Side-chain replacements in a nanobody directed at a DUF4258 protein

The target was a DUF4258 domain-containing protein from Alphaproteobacteria.

Target sequence: MFSISTKQARTDVKQSLTPSVATEKIRTLASDDNANWWTTDHYKKQLNERDTISSDIKQLLRTGYVYAEGTESSVSGLWKYRMEGKTPNSNNRTIVVVVIPDFSDRSIKFVTVFWRDSDG

Starting nanobody, numbered sequentially along the chain: QLQLVESGGGLVQAGGSMRLSCAASGSIFGDNMGWHRQAPGKQRELVAAINLDFTSYDDSVKGRFTISRDNTKNTVYLQMNSLKVEDTAVYYCARREYYGGTTTPYWGQGTQVTVSS

Predicted structure:
């Protein structure tokens, strides 16, 4: 299954999803065996500089929560969301990951990751 | 520049198994790496992709093919089981980049897989 064109959907979505809707859709995307996963150089650096294990990020996206409203990304119609929670290897600390999902393209880009108790 | 060298292709009977390897000249940590294939007279198509521990598969290979990586060897693998004649193609490894809605692959040289009935 390949992504369908998202031009119509992105044109119609002029604002970010509410936190509860974003939580649900990101969790669904994290369990989608056909989704594509992207990173930035910044994300790769942040992951290497933290006690974060990459396998824990998948669990975070499947079980975590978005609490804040999305902010604009550099791509019109796509929004950044902060997904956060605790994971098996987080030692009871909360990890925050910032992502840009493209739900109609079934893809997600990781922007940054940090511990909530630091400005990471 | 990152160089990709595929290996492991060859002739195999239908129902058989084969593992392809893609050795990268540098770190692939955090990169979206993919296997694509191109059958004669057809467009090159994505078969499987991996980034960190996240994987995706074309429906035609799901359950039969497994993509994996070894970051210490900077190598991506494609384990192909239950091979069919329709899987015959040149298989290409790619590092894939995403800019503004567009996926851009950077290809290796390819390795031929031929499945005989």
């Amino acid at each position: 299954m390949f992504s369908i064109s998202t031009k119509q959907a992105r044109t119609d979505v002029k604002q970010s999803l509410t936190p509860s809707v974003a939580t649900e859709k990101i969790r669904t995307l994290a369990s989608d065996d056909n989704a594509n996963w992207w990173t930035t150089d910044h994300y790769k650096k942040q992951l290497n500089e933290r006690d974060t294990i990459s396998s824990d990020i998948k669990q975070l996206l499947r079980t975590g929560y978005v609490y804040a409203e999305g902010t604009e990304s550099s791509v019109s119609g796509l929004w950044k969301y902060r997904m956060e929670g605790k994971t098996p290897n987080s030692n009871n600390r909360t990890i925050v990951v910032v992502v840009i999902p493209d739900f109609s393209d079934r893809s997600i880009k990781f922007v940054t990751v940090f511990w909530r108790d630091s400005d990471g | 520049q990152l160089q990709l060298v595929e290996s492991g292709g060859g002739l195999v009977q239908a129902g058989g198994s084969m593992r392809l390897s893609c050795a990268a000249s540098g770190s692939i940590f955090g990169d979206n790496m993919g296997w694509h294939r191109q059958a004669p007279g057809k467009q090159r198509e994505l078969v499987a992709a991996i980034n960190l521990d996240f994987t995706s598969y074309d429906d035609s290979v799901k359950g039969r093919f497994t993509i994996s990586r070894d970051n210490t060897k900077n190598t991506v693998y494609l384990q192909m089981n239950s091979l069919k004649v329709e899987d015959t193609a040149v298989y290409y490894c790619a590092r894939r980049e995403y800019y503004g809605g567009t996926t851009t692959p950077y290809w290796g040289q390819g390795t031929q897989v031929t499945v005989s009935s």

All structures and binding changes below came from computational modelling, and none was measured.

Carrying Phe29→Gly in CDR1, the first variant was predicted to be a weaker binder than the starting design, which remained the incumbent. Phe29 had rested against target Leu47 and Asn48, and the variant could not be placed reliably on the target. Glycine has no side chain, so it probably left the leucine uncovered and loosened the loop.

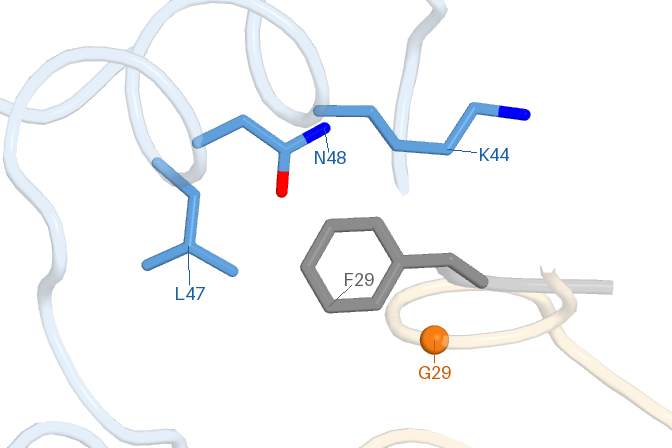
Phe29→Gly is shown with the old side chain in gray, the new residue in orange, and target Lys44, Leu47 and Asn48 in blue. In every panel, a dashed line is a polar contact in that particular model; only those that persist from model to model count as bonds in the text.

Incorporating Ala49→Lys/Ser56→Tyr/Thr103→Ser was expected to reduce affinity. In CDR2, Ala49 had grazed target Asn36, while Ser56 had met target Asn34 and hydrogen-bonded to the Ala35 backbone. In CDR3, Thr103 had touched target Trp38. No dependable binding geometry emerged. The larger CDR2 residues may have crowded the interface, but no single replacement could be blamed.

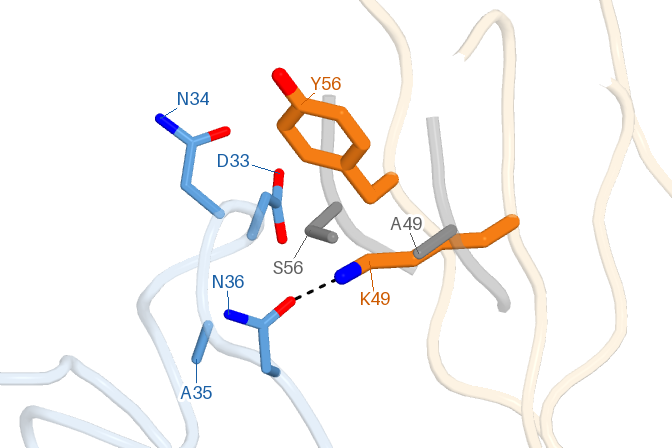
Ala49→Lys and Ser56→Tyr appear with target Asp33, Asn34, Ala35 and Asn36.

The modelled interface after Leu52→His/Phe54→Met/Asp58→Val, all in CDR2, was far less stable. Leu52 had lain against target Leu47, and Phe54 against target Trp37, Lys58 and Phe110, whereas Asp58 had no consistent partner. The new complex was uncertain, so disruption of this largely hydrophobic patch was only a plausible explanation.

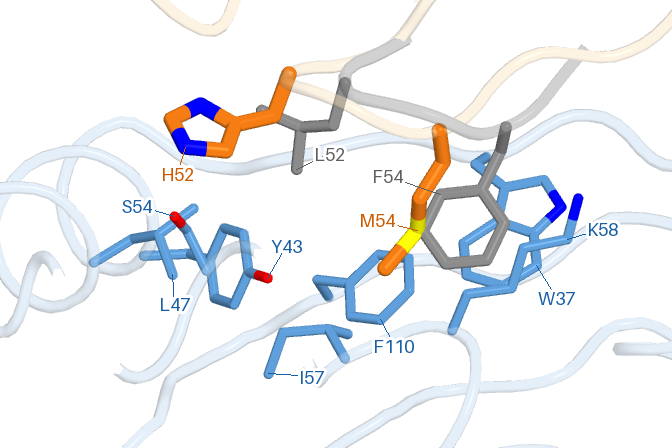
Leu52→His and Phe54→Met are drawn with target residues including Trp37, Leu47, Lys58 and Phe110.

With Asn51→Pro in CDR2, the nanobody was predicted to bind more weakly than the incumbent. Asn51 had leaned on target Trp37 and hydrogen-bonded to its backbone. Proline cannot donate a hydrogen bond and constrains the chain, which may explain why the variant found no convincing position.

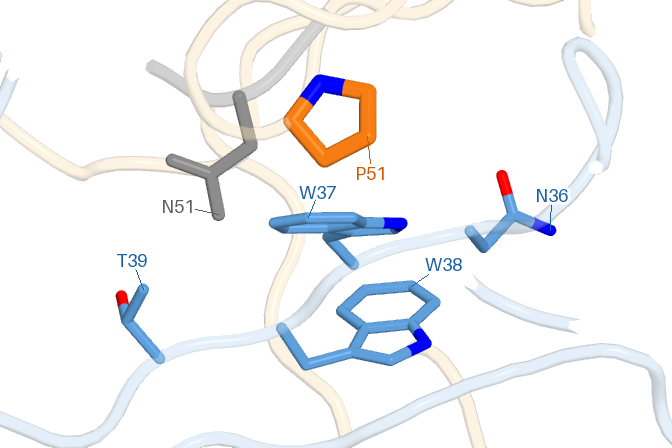
Asn51→Pro is shown beside target Asn36, Trp37, Trp38 and Thr39.

Introducing Arg96→Val in CDR3 was expected to reduce affinity sharply. Arginine had hydrogen-bonded to target Asn36 while lying against target Trp38. The variant's contacts could not be assigned, but a short, nonpolar valine presumably lacked both the reach and the polar tip for this role.

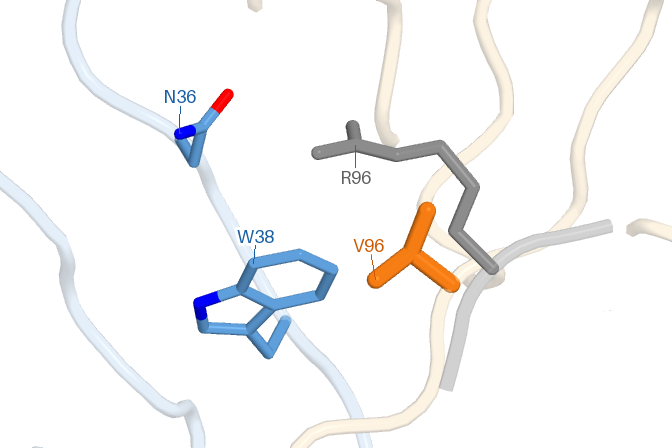
Arg96→Val appears with target Asn36 and Trp38.

After Tyr98→Phe in CDR3, the computed interface was less stable. Tyr98 had touched target Trp38 and hydrogen-bonded to target Asp102 and, through its own backbone, Lys109. Removing the hydroxyl probably cost the bond to Asp102, although no trustworthy complex was obtained to confirm this.

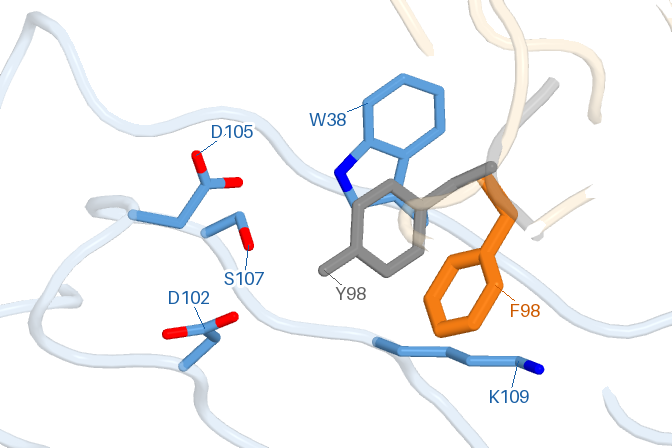
Tyr98→Phe is drawn with target Trp38, Asp102, Asp105, Ser107 and Lys109.

Carrying Phe54→Leu, the nanobody was predicted to be a stronger binder, and it became the incumbent. Leucine kept the ring's target partners, Trp37, Lys58 and Phe110, while binder Asp53 lost a backbone hydrogen bond to Lys58. These contacts did not explain the gain; perhaps the smaller hydrophobic group fitted more easily.

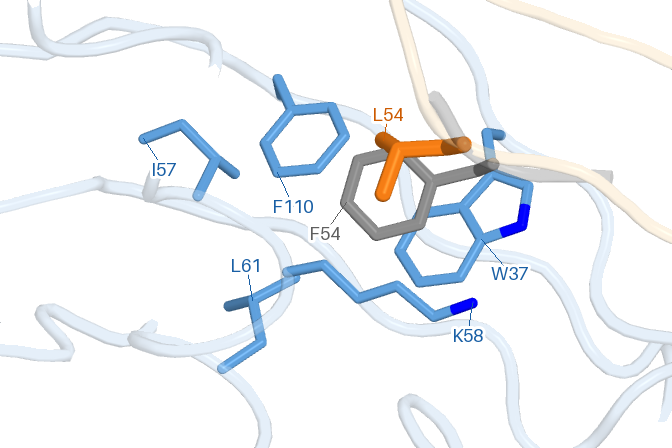
Phe54→Leu is shown among target Trp37, Ile57, Lys58, Leu61 and Phe110.

Incorporating Asn51→Tyr was expected to lower affinity. The ring touched target Trp37, Thr39, Tyr43 and Phe110 and hydrogen-bonded to Thr39, and other binder residues gained contacts too. However, the bond from position 51 to the Trp37 backbone disappeared, binder Gly30 lost its bond to Thr39, and binder Asn32 and Thr103 left target Trp38. The original interactions along this target strand apparently mattered more than the added packing.

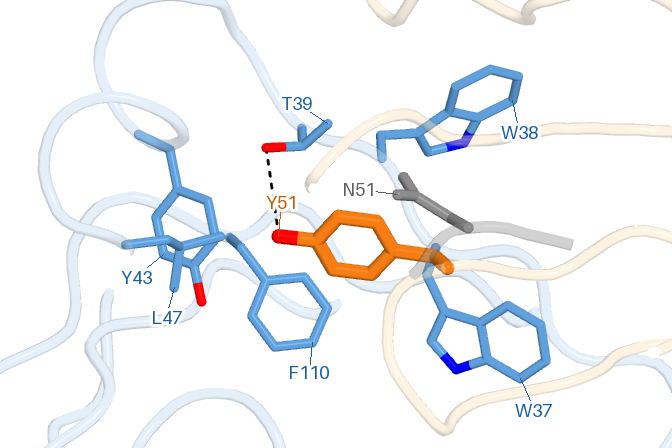
Asn51→Tyr appears with target residues including Trp37, Thr39, Tyr43 and Phe110.

The predicted interface after Tyr98→Arg was less stable. In this incumbent, the tyrosine simply rested on target Trp38. Arginine kept that contact and added salt bridges to target Asp102 and Asp105, while binder Asp53 regained its backbone bond to target Lys58. These seemingly favorable changes left the loss unexplained.

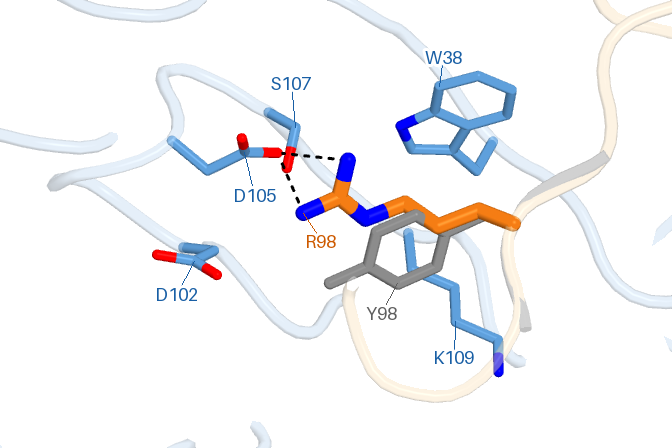
Tyr98→Arg is drawn with target Trp38, Asp102, Asp105, Ser107 and Lys109.

With Ser56→Thr, the nanobody was predicted to bind more strongly, and the replacement was kept. Threonine preserved the contact with target Asn34 and the hydrogen bond to the Ala35 backbone, and also packed against Ala35. Its extra methyl group probably improved the fit to this target loop without sacrificing the hydroxyl.

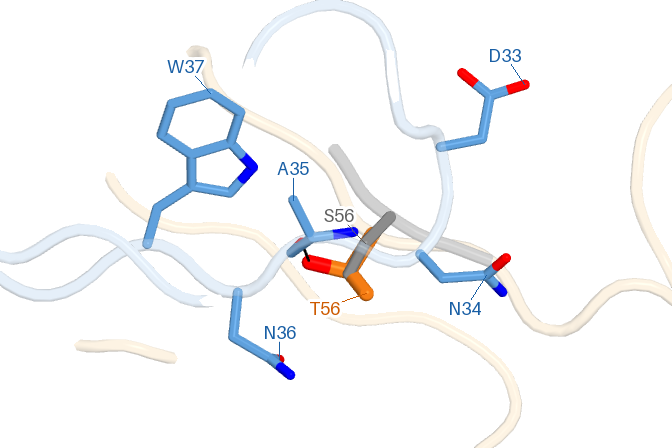
Ser56→Thr is shown alongside target Asp33 through Trp37.

Adding Asp31→Tyr/Tyr98→Arg/Thr103→Ile was expected to boost affinity, and this variant became the incumbent. In CDR1, position 31 traded a salt bridge with target Lys44 for packing against it. Tyr98, which by now touched target Trp38 and Lys109 and hydrogen-bonded to Asp102, gave way to an arginine that retained Trp38, formed salt bridges with target Asp102 and Asp105, and hydrogen-bonded to Ser107. Ile103 reached Trp38, whereas threonine had no longer made a steady contact.

Elsewhere, binder Leu52 gained target Tyr43 and Ile57 as neighbors, and binder Asp53 bonded to the Ile57 backbone. Since Arg98 alone had been unfavorable earlier, either its companions supplied the gain or its value depended on context.

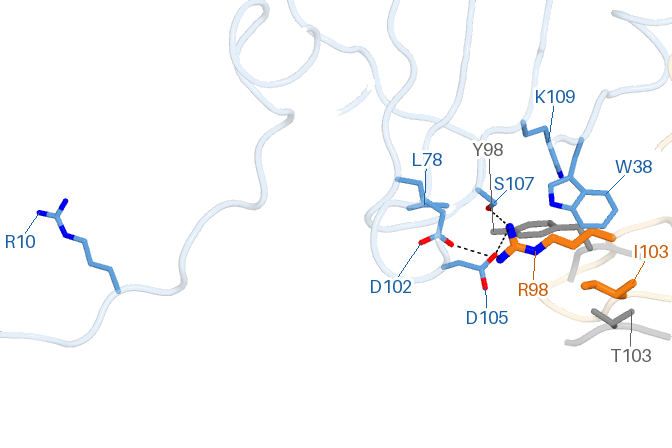
Tyr98→Arg and Thr103→Ile appear with target residues including Trp38, Asp102, Asp105 and Ser107.

After Ile103→Phe, the modelled interface was far less stable. Phenylalanine still met target Trp38, but binder Arg98 lost its salt bridge to target Asp102, and binder Asn51 and Leu52 lost their packing against target Trp37 and Ile57, respectively. The bulkier ring may have shifted the whole nanobody.

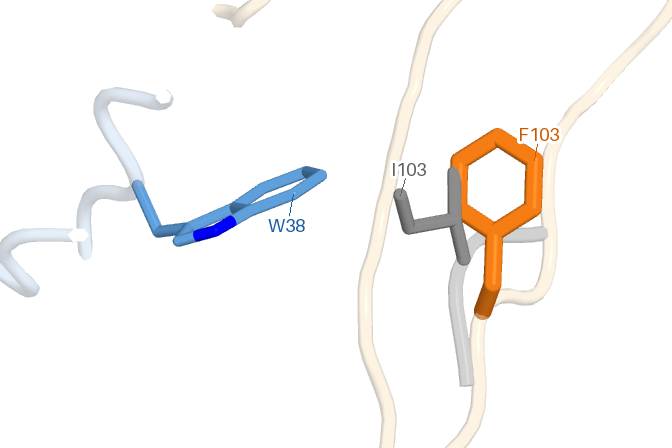
Ile103→Phe is drawn beside target Trp38.

Carrying Tyr31→Asp/Asn51→Val/Arg98→Tyr, the nanobody was predicted to be a weaker binder than the incumbent. Asp31 recovered its salt bridge to target Lys44, and Tyr98 offered hydrogen bonds in place of salt bridges to target Asp102 and Asp105. Val51 touched target Trp37 without bonding to its backbone, and the recently gained contacts of binder Leu52 and Asp53 vanished. The result was consistent with a need for Asn51, but did not isolate it.

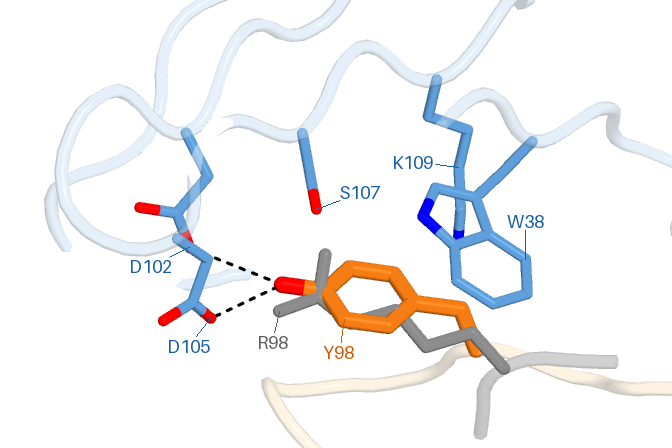
Arg98→Tyr is shown with target Trp38, Asp102, Asp105, Ser107 and Lys109.

Incorporating Asp53→Tyr in CDR2 was expected to reduce affinity greatly. Aspartate had nestled against target Ile57 and Lys58 and hydrogen-bonded to their backbone near the start of a helix, where a small, negatively charged group is often favorable. Tyrosine lay against target Ser54 and Ser55 instead. Binder Leu54 also lost contact with target Leu61, and binder Thr55 its backbone bond to target Trp37, suggesting a displaced loop.

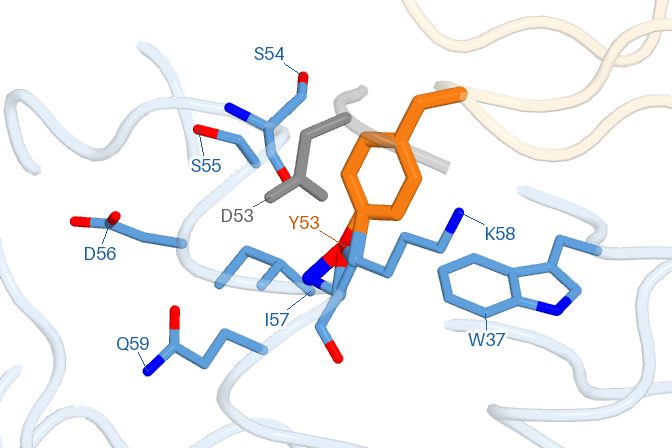
Asp53→Tyr appears with target Trp37 and Ser54 through Gln59.

The computed interface after Phe29→Tyr was more stable, and the replacement was carried forward. The ring remained against target Leu47, while binder Glu97 gained a salt bridge to target Lys44 and binder Arg98 a backbone hydrogen bond to target Lys109. The new hydroxyl had no evident partner, so its benefit may have been indirect.

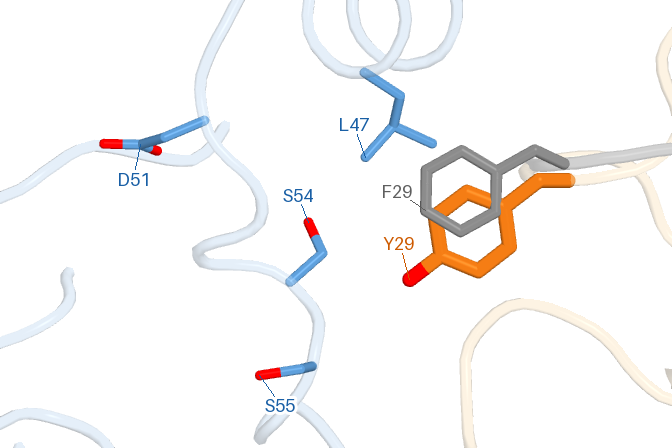
Phe29→Tyr is drawn with target Leu47, Asp51, Ser54 and Ser55.

With Asp53→Trp, the nanobody was predicted to bind far more weakly than the incumbent. No reliable arrangement of the complex was found. Like tyrosine, the large indole probably could not reproduce aspartate's close fit and hydrogen bonds at target Ile57 and Lys58.

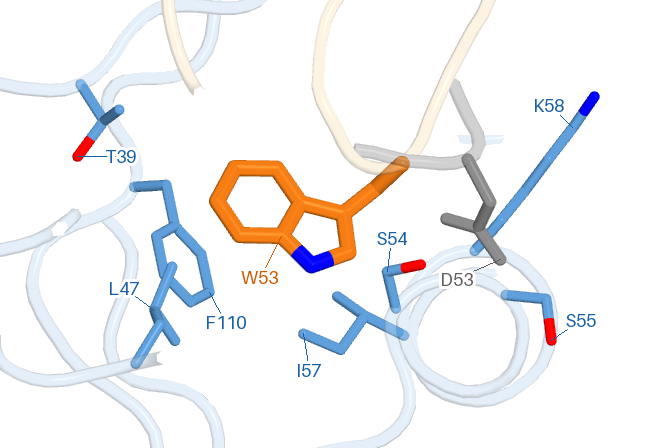
Asp53→Trp is shown with target residues including Ser54, Ser55, Ile57 and Lys58.

The best design overall carried Phe29→Tyr/Asp31→Tyr/Phe54→Leu/Ser56→Thr/Tyr98→Arg/Thr103→Ile. Its interface was modelled with confidence, and it was predicted to bind far better than the starting nanobody.

Final sequence: QLQLVESGGGLVQAGGSMRLSCAASGSIYGYNMGWHRQAPGKQRELVAAINLDLTTYDDSVKGRFTISRDNTKNTVYLQMNSLKVEDTAVYYCARRERYGGTITPYWGQGTQVTVSS

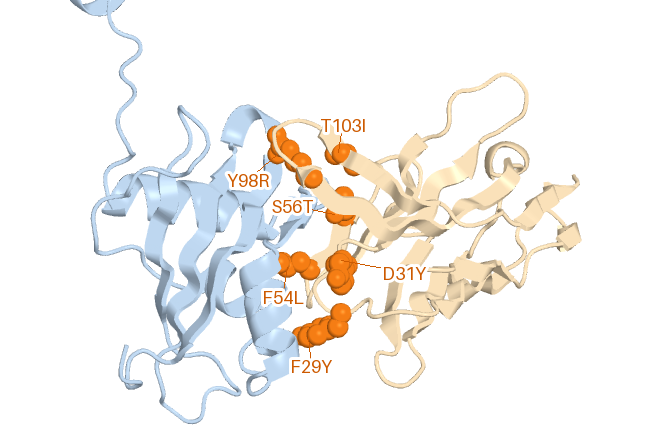
The whole final complex is shown with the target in pale blue, the binder in pale orange, and side chains that differ from the start as orange spheres.

Taken together, the predictions favored a binder that held the target strand from Asn36 to Thr39, using hydrogen bonds from binder Gly30, Asn32, Asn51 and Arg96. Around this core they favored an aromatic ring at binder position 29, preferably tyrosine, against target Leu47, and leucines at 52 and 54 on the hydrophobic patch around target Phe110. A small hydrogen-bond acceptor, Asp53, suited the target helix, and a compact hydroxyl-bearing Thr56 suited the target loop. Binder Tyr31, Arg98 and Ile103, facing target Lys44, the Asp102 and Asp105 pair, and Trp38, respectively, were favored as a set.

The predictions argued against glycine at binder position 29, large rings at 53 or 103, and giving up the polar side chains of Asn51 or Arg96. Added contacts were a poor trade when they displaced hydrogen bonds to the target's backbone.